Engineer: The target is a TetR/AcrR family transcriptional regulator C-terminal domain-containing protein from Micromonospora.

Target sequence: MPIPDVTDNWPEDIRVLVRGWRAAMLGHPWAPGLVGRPMLGPNVLARTEFLQSALVRGGCRGRQLAVVTRVLASYVIGASLTEATWRRTADPDARAAARAHVTASADAYPTLNASGHLDDSRWDDDLLFEAGLDGILRSAAPPRSGEVPPLP

Starting minibinder: SNYSEAEKEEIIDDVMEDIVEEVRDKLREIVEGDDSPVEILEKLLEFLRKKLREKILEKYGEVSEEDIEDILDMISDEVEYIAQAFYLAQ

Folding the sequences together gives this model.
């Protein structure tokens, strides 16, 4: 996928790039083990420029720019590798048994029952990924009136 | 005779199953040298494109040169996306 076009919607510019990272990792589970080393090139730098310029347009500066950049990349790597592992090694009987145990043991697991832990109908991988991405992007934006400022 | 983007991804997945160990071994060789991060990526992509082209022609015989170049560009872009993420996470 080519580098996305710059738009007047900086959060969506970042979402397009980040979805590209996730799609590449989910589609090529062999690749993270190979490229987990310092590798650089003009296209790597150009995509990095696109990403950081979008964050700057959103008001991200200084240490916050470095933090959000690292958090975005780390989140995608962790979420994508975890999802890829579950796809390859899924055990639906063991998962169903664990969910049944949690459901039957409400006194032991009140929070897991309230959240629907292990309930795929409530916890879709795509929805959770996008919600996590939205949370990261909200942390990058300048605070609205009355909100607690993000870390510097 | 053109393949859809999804069909090209299926070809990549199919062929990569056959060559992944060879690519991994080549990368070990590359990283044992004195190459810079830029040279490492260049050599990896060069080797990957060469091996994919050879294997696509072996398995899929009648894929056009245009479709082959599209497939090679697709995997090059995807490897570079993944490399970017790891670069930024460090």
């Amino acid at each position: 996928m080519p580098i996305p076009d710059v738009t007047d919607n900086w959060p969506e510019d970042i979402r397009v790039l980040v979805r590209g990272w996730r799609a590449a990792m989910l589609g090529h589970p062999w690749a993270p083990g190979l490229v987990g080393r310092p590798m650089l090139g003009p296209n790597v730098l150009a995509r990095t420029e696109f990403l950081q310029s979008a964050l700057v347009r959103g008001g991200c500066r200084g240490r916050q720019l470095a933090v959000v950049t690292r958090v975005l990349a780390s989140y995608v790597i962790g979420a994508s590798l975890t999802e890829a592992t579950w796809r390859r090694t899924a055990d639906p009987d063991a998962r169903a048994a664990a969910r049944a145990h949690v459901t039957a043991s409400a006194d032991a697991y009140p929070t897991l029952n309230a959240s629907g832990h292990l309930d795929d109908s409530r916890w879709d991988d795509d929805l959770l990924f996008e919600a996590g991405l939205d949370g990261i992007l909200r942390s990058a934006a300048p605070p609205r009136s009355g909100e607690v400022p993000p870390l510097p | 005779s053109n393949y859809s983007e999804a069909e090209k991804e299926e070809i990549i997945d199919d062929v990569m199953e056959d060559i992944v160990e060879e690519v991994r071994d080549k990368l070990r060789e590359i990283v044992e040298g004195d190459d810079s991060p830029v040279e490492i990526l260049e050599k990896l992509l060069e080797f990957l494109r060469k091996k994919l082209r050879e294997k696509i022609l072996e398995k899929y015989g009648e894929v056009s040169e245009e479709d082959i170049e599209d497939i090679l560009d697709m995997i090059s872009d995807e490897v570079e996306y993944i490399a970017q993420a790891f670069y930024l996470a460090q």

Analyst: Every structure and outcome here is computed, with no experimental confirmation.

Engineer: Consider the binder mutations Pro37 to Met and Phe86 to Tyr. Do they raise, lower, or preserve predicted binding?

Analyst: They raise it, giving a new running best. In helix 2, Met37 keeps proline's contacts, including a backbone hydrogen bond with target Leu40. In helix 3, the more polar Tyr86 trades target Pro32 and Val35 for Arg37 and Pro38. Binder Asp13 also gains a hydrogen bond to target Trp30. Neither mutation can be credited alone.

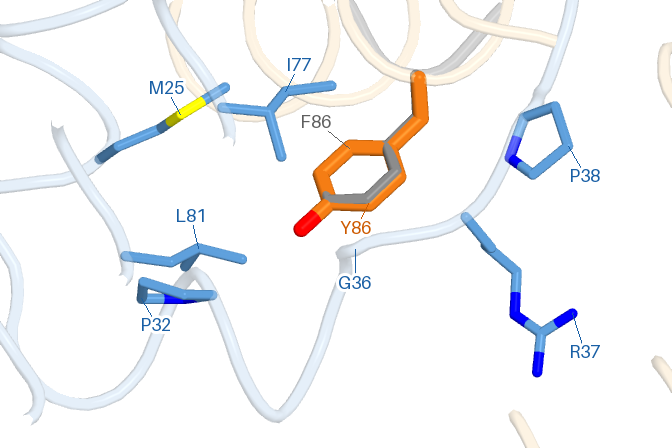
Phe86 to Tyr near target Pro32, Arg37 and Pro38, with the old side chain gray, the new one orange and target residues blue. Each close-up shows one of several predicted models, with close polar atoms joined by dashes; the text follows the consensus of the predictions, so the two can differ.

Engineer: Does predicted binding survive Ile12 to Met, Leu27 to Lys and Glu78 to Ile intact?

Analyst: Yes, and it improves, so all three join the running best. In helix 1, Met12 reaches target His28, while Lys27 leaves target Arg37 and hydrogen-bonds to Leu34's backbone. In helix 3, Ile78 gives up glutamate's hydrogen bond to target His28 but lies against both that ring and Trp30. Nonpolar cover may suit this aromatic patch.

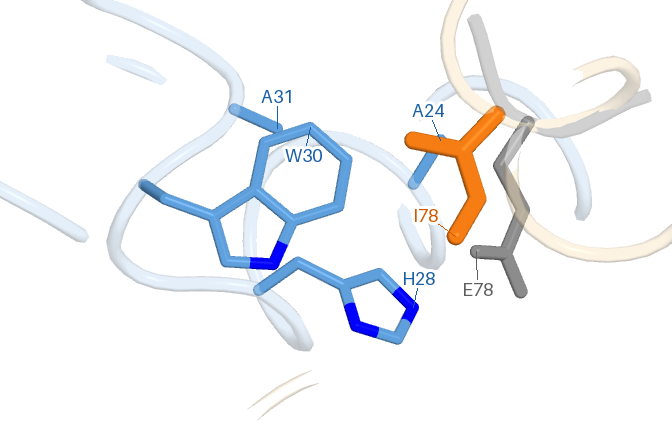
Glu78 to Ile beside target His28 and Trp30.

Engineer: Would Leu88 to Arg and Gln90 to Met be a gain or a loss?

Analyst: A large predicted loss, and both are dropped. Leu88, late in helix 3, nestles against target Trp21, Thr48 and Thr69. Arginine keeps only Thr69 of these and brings positive charge near target Arg70, probably a poor exchange. The terminal Met90 still touches target Pro38 but loses the backbone hydrogen bond to Arg70.

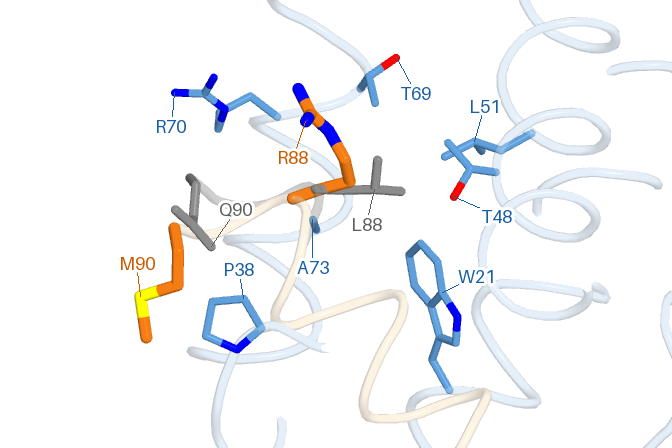
Leu88 to Arg and Gln90 to Met near target Trp21, Pro38 and Arg70.

Engineer: Should Asp35 to Thr, Ile75 to Ala, Tyr81 to Phe and Gln84 to Ala be considered a gain-of-binding variant?

Analyst: Yes, it gains predicted binding and becomes the running best. In helix 3, Phe81 keeps tyrosine's contacts, adding target Ala24 and a backbone hydrogen bond to Trp21. Ala84 surrenders glutamine's hydrogen bonds to target Trp21, Thr48 and Arg47, so those appear dispensable. Ala75 nearly lets go of target Trp30, and loop position 35 has no steady contact either way. Which mutation helps is unresolved.

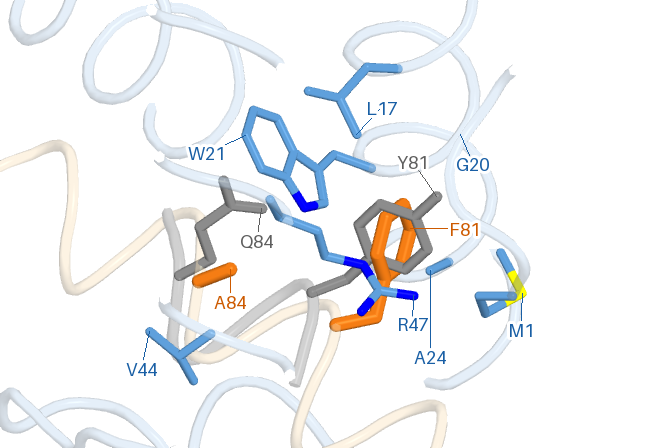
Tyr81 to Phe and Gln84 to Ala near target Trp21, Ala24 and Arg47.

Engineer: What do Val23 to Leu and Glu80 to Lys do to predicted binding?

Analyst: They lower it and are discarded. In helix 3, Lys80 still touches target Asn43 but loses glutamate's hydrogen bond. In helix 1, Leu23 meets target Leu34 as valine does, yet binder Val20 and Lys27 slip off that residue. Either change could be responsible.

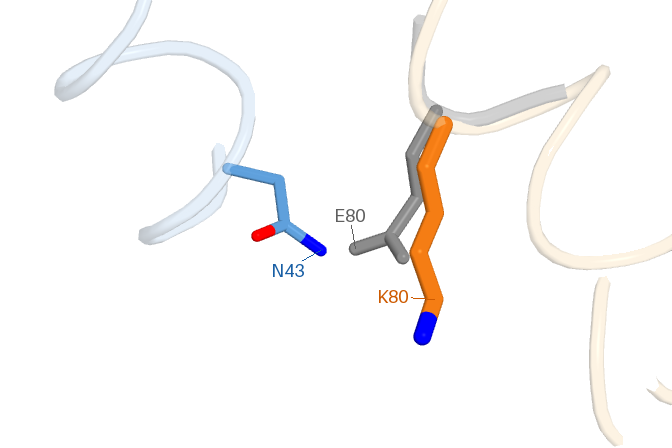
Glu80 to Lys beside target Asn43.

Engineer: Does predicted binding survive Asp13 to Trp, Val38 to Trp, Leu41 to Tyr and Phe81 to Met?

Analyst: No, it weakens sharply, so the running best stands. In helix 2, Trp38 and Tyr41 touch more of the target loop around Gly41. But Trp13, in helix 1, forfeits hydrogen bonds to target His28 and Trp30, and Met81 loses target Leu17, Gly20 and Ala24. Added bulk apparently cannot replace those interactions.

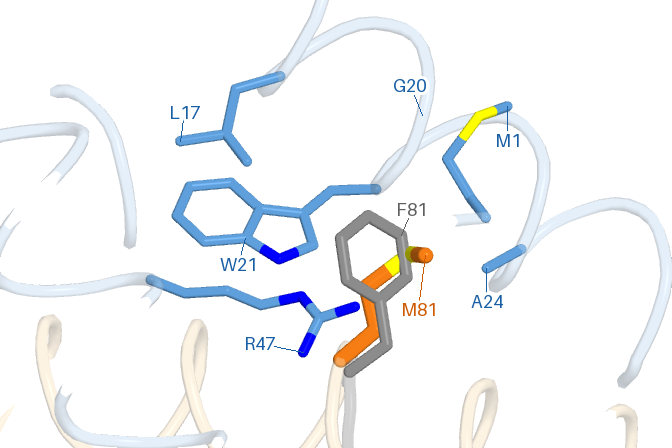
Phe81 to Met near target Leu17, Gly20, Trp21 and Ala24.

Engineer: Would Ala83 to Thr and Tyr86 to Glu be a gain or a loss?

Analyst: A predicted loss, and neither stays. In helix 3, Thr83 shifts from target Val35 to Met39 and Val44. Glu86 loses target Gly36 and puts a charge against nonpolar Val35 and Ile77, which plausibly prefer a ring.

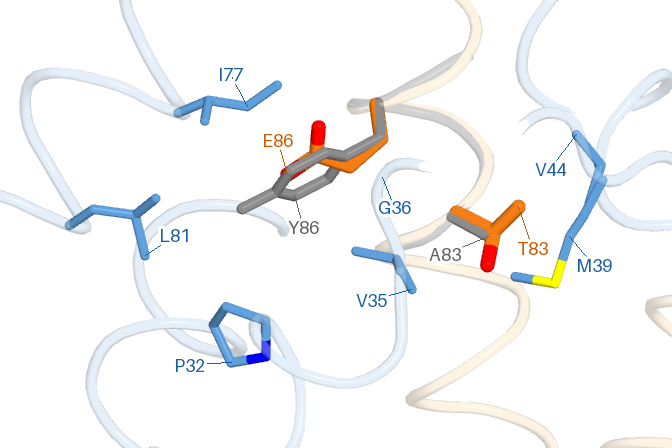
Ala83 to Thr and Tyr86 to Glu near target Val35, Met39 and Ile77.

Engineer: Is Ile40 to Met with Ala89 to Gln a gain-of-binding variant?

Analyst: No, predicted binding is about neutral, so the running best stays. Met40, in helix 2, keeps isoleucine's contact with target Met39. Gln89, ending helix 3, exchanges target Ala73 for Ser74 and Ile77. Both sites seem to have some latitude.

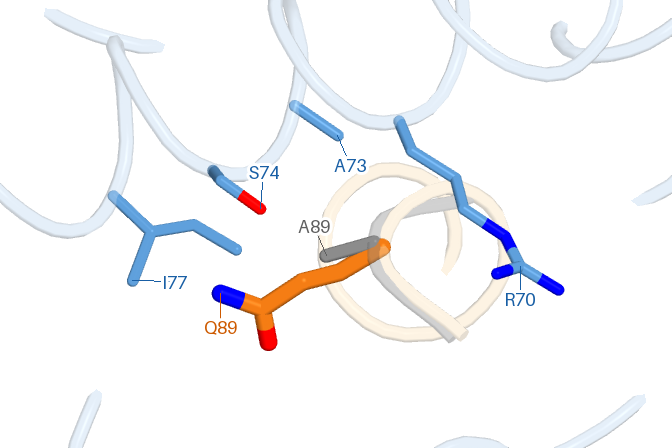
Ala89 to Gln near target Ala73, Ser74 and Ile77.

Engineer: Consider Arg24 to Gln, Lys27 to Leu, Met37 to Glu and Tyr86 to Phe. Where does predicted binding go?

Analyst: It holds about level, and none is adopted. Position 24, in helix 1, only grazes the target either way. Leu27 trades lysine's hydrogen bond for contact with target Arg37 and Met39. Glu37 keeps the backbone bond to target Leu40, and Phe86 adds target Pro32. Tyrosine's hydroxyl therefore looks optional.

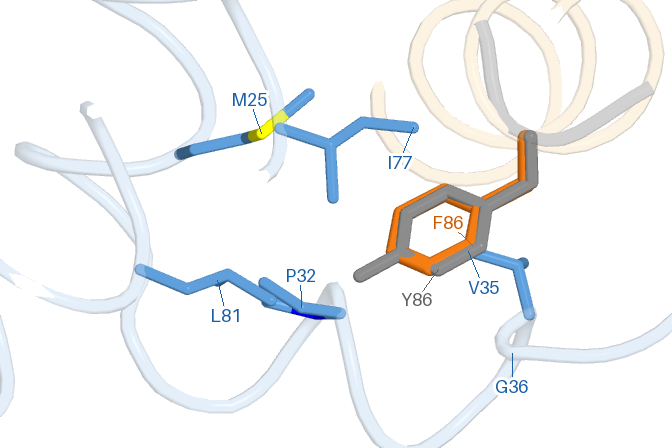
Tyr86 to Phe near target Pro32, Val35 and Ile77.

Engineer: Does predicted binding survive Val23 to Leu, Glu80 to Ile and Phe81 to Arg intact?

Analyst: No, it weakens, and they are set aside. Arg81 loses most of the ring's packing and sits near positively charged target Arg47. Ile80 cannot hydrogen-bond to target Asn43, while Leu23 keeps target Leu34. Both variants altering Glu80 also carry Leu23, so those effects remain entangled.

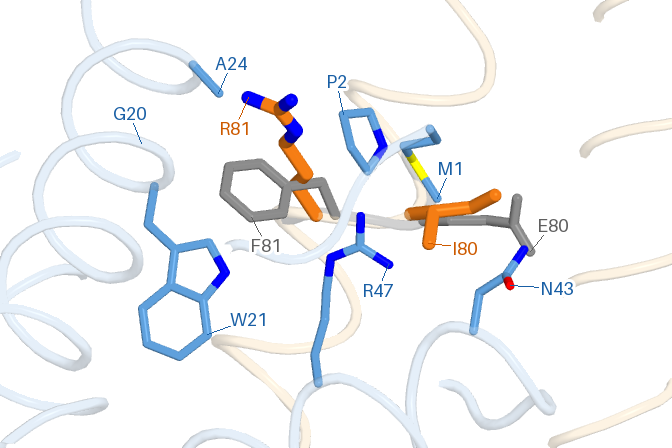
Glu80 to Ile and Phe81 to Arg near target Trp21, Asn43 and Arg47.

Engineer: Would Val38 to Glu and Val79 to Ile be a gain or a loss?

Analyst: Neither one, by prediction, so the running best is unchanged. Glu38 touches target Leu40 as valine does. In helix 3, Ile79 extends beyond target Trp30 to Ala31, Leu34 and Val35. The extra contact brings no evident net benefit.

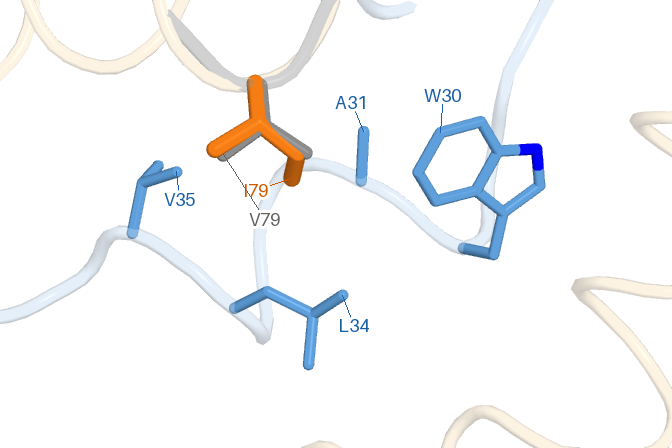
Val79 to Ile beside target Trp30, Ala31, Leu34 and Val35.

Engineer: Should Lys27 to Glu, Tyr87 to Arg and Leu88 to Phe count as a gain-of-binding variant?

Analyst: No, it loses predicted binding and is dropped. Glu27 moves from target Leu34 to Arg37 and Met39, losing lysine's hydrogen bond. Arg87, in helix 3, keeps target Leu40 but loses Val44. Phe88 retains leucine's partners and adds target Gln52 and Ala73, so contacts alone do not show whether it hurts.

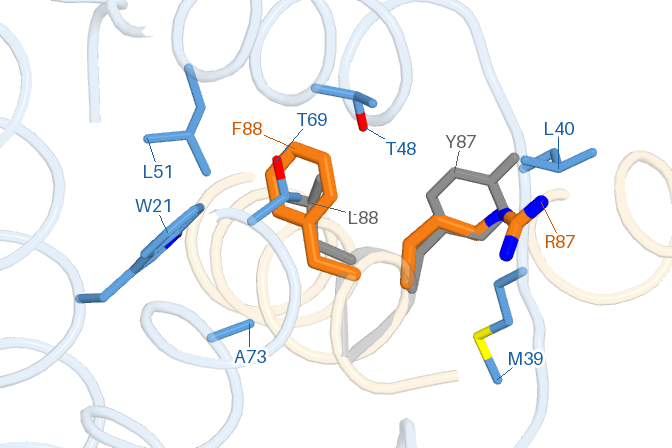
Tyr87 to Arg and Leu88 to Phe near target Trp21, Leu40 and Ala73.

Engineer: Do Ala85 to Gly, Leu88 to Pro and Ala89 to His raise, lower, or preserve predicted binding?

Analyst: They lower it greatly, and none is kept. All three nearly lose touch with the target: position 85 with Trp21 and Ile77, position 88 with the pocket around Trp21 and Thr48, and position 89 with Ala73. Glycine and proline both destabilize helices, so the end of helix 3 may no longer seat properly.

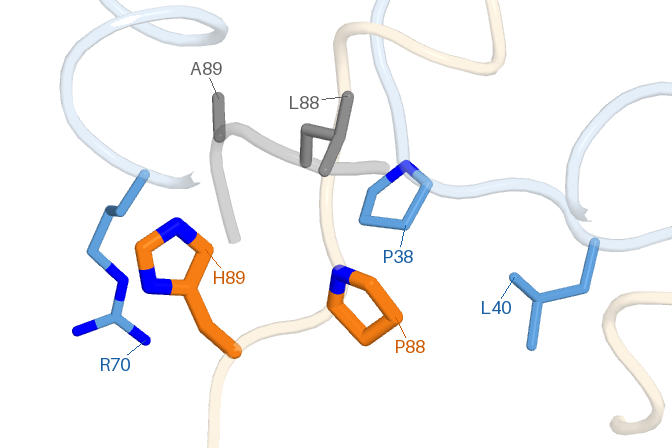
Leu88 to Pro and Ala89 to His near target Pro38, Leu40 and Arg70, with the old binder laid onto the new pose.

Engineer: Does predicted binding survive Glu9 to Trp, Ala84 to Met and Leu88 to Phe?

Analyst: No, it falls steeply, so the running best remains. Trp9, in helix 1, touches target His28 without glutamate's hydrogen bond. Met84 reaches target Trp21 and Leu51, the very residues that position 88 loses. Two enlarged side chains a helical turn apart may be competing for one space.

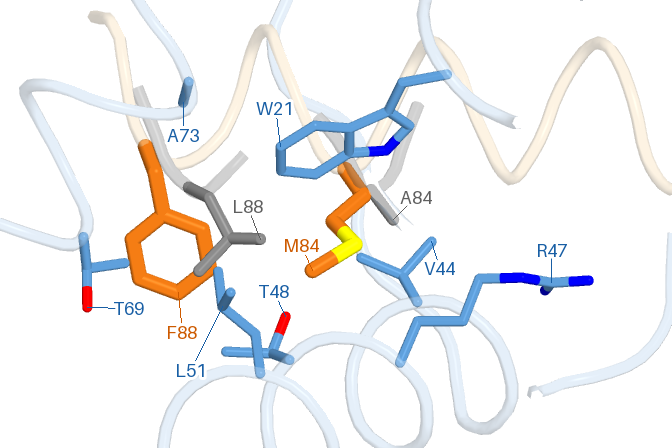
Ala84 to Met and Leu88 to Phe near target Trp21, Thr48 and Leu51.

Engineer: Would Met37 to Pro and Phe81 to Tyr be a gain or a loss?

Analyst: Neither, as predicted binding is about the same, and they are not carried forward. Pro37 keeps the backbone bond to target Leu40. Tyr81 loses target Ala24 but hydrogen-bonds to Leu17's backbone. Both restore starting residues, suggesting the earlier gains owe more to other mutations.

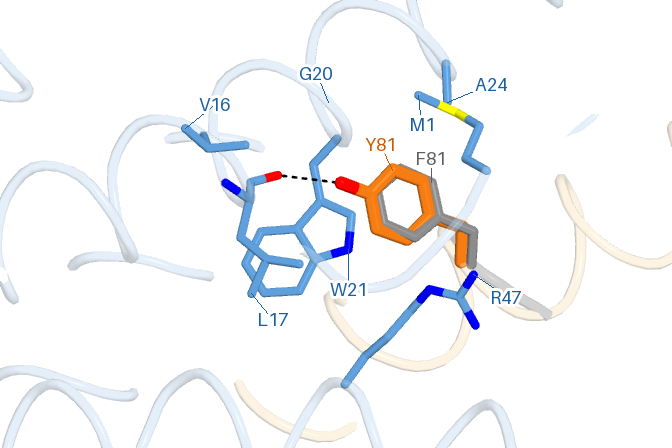
Phe81 to Tyr near target Leu17, Trp21 and Ala24.

Engineer: Which design is best overall?

Analyst: The one from round four, predicted to bind far better than the start. It carries Met12, Lys27, Thr35, Met37, Ala75, Ile78, Phe81, Ala84 and Tyr86.

Final sequence: SNYSEAEKEEIMDDVMEDIVEEVRDKKREIVEGDTSMVEILEKLLEFLRKKLREKILEKYGEVSEEDIEDILDMASDIVEFIAAAYYLAQ

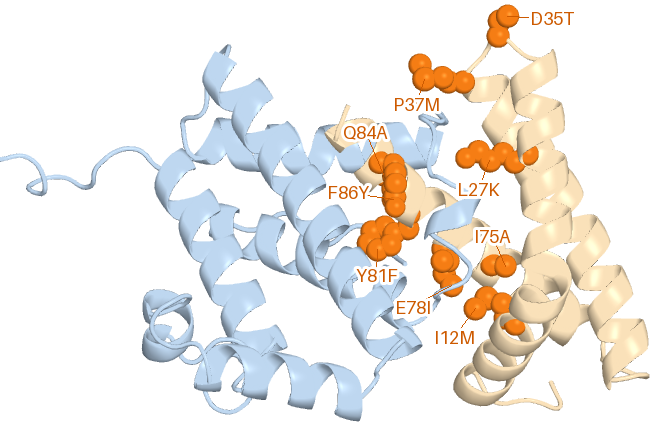
The whole final complex, with the target pale blue, the binder pale orange and side chains that differ from the start as orange spheres.

Engineer: What does this target want from a binder?

Analyst: With the caution that every mutation comes in a group, the predictions favor an intact helix 3 presenting an aromatic ring at 81, alanines at 84 and 85, and leucine at 88 around target Trp21. They also favor Phe or Tyr at 86 against target Ile77, and Tyr87 against target Leu40 and Val44.

Around target His28 and Trp30, they favor nonpolar side chains at binder positions 12, 78 and 79, with hydrogen bonds from Glu9 and Asp13. Binder Glu80 is worth keeping for target Asn43. Helix 2 holds target Met39 through nonpolar side chains and Leu40 through a backbone bond, leaving binder positions 37 and 38 fairly free.

The predictions argue against positive charge near target Arg47 or Arg70, glutamate at binder position 86, enlarging 84 and 88 together, and helix breakers near the end of helix 3.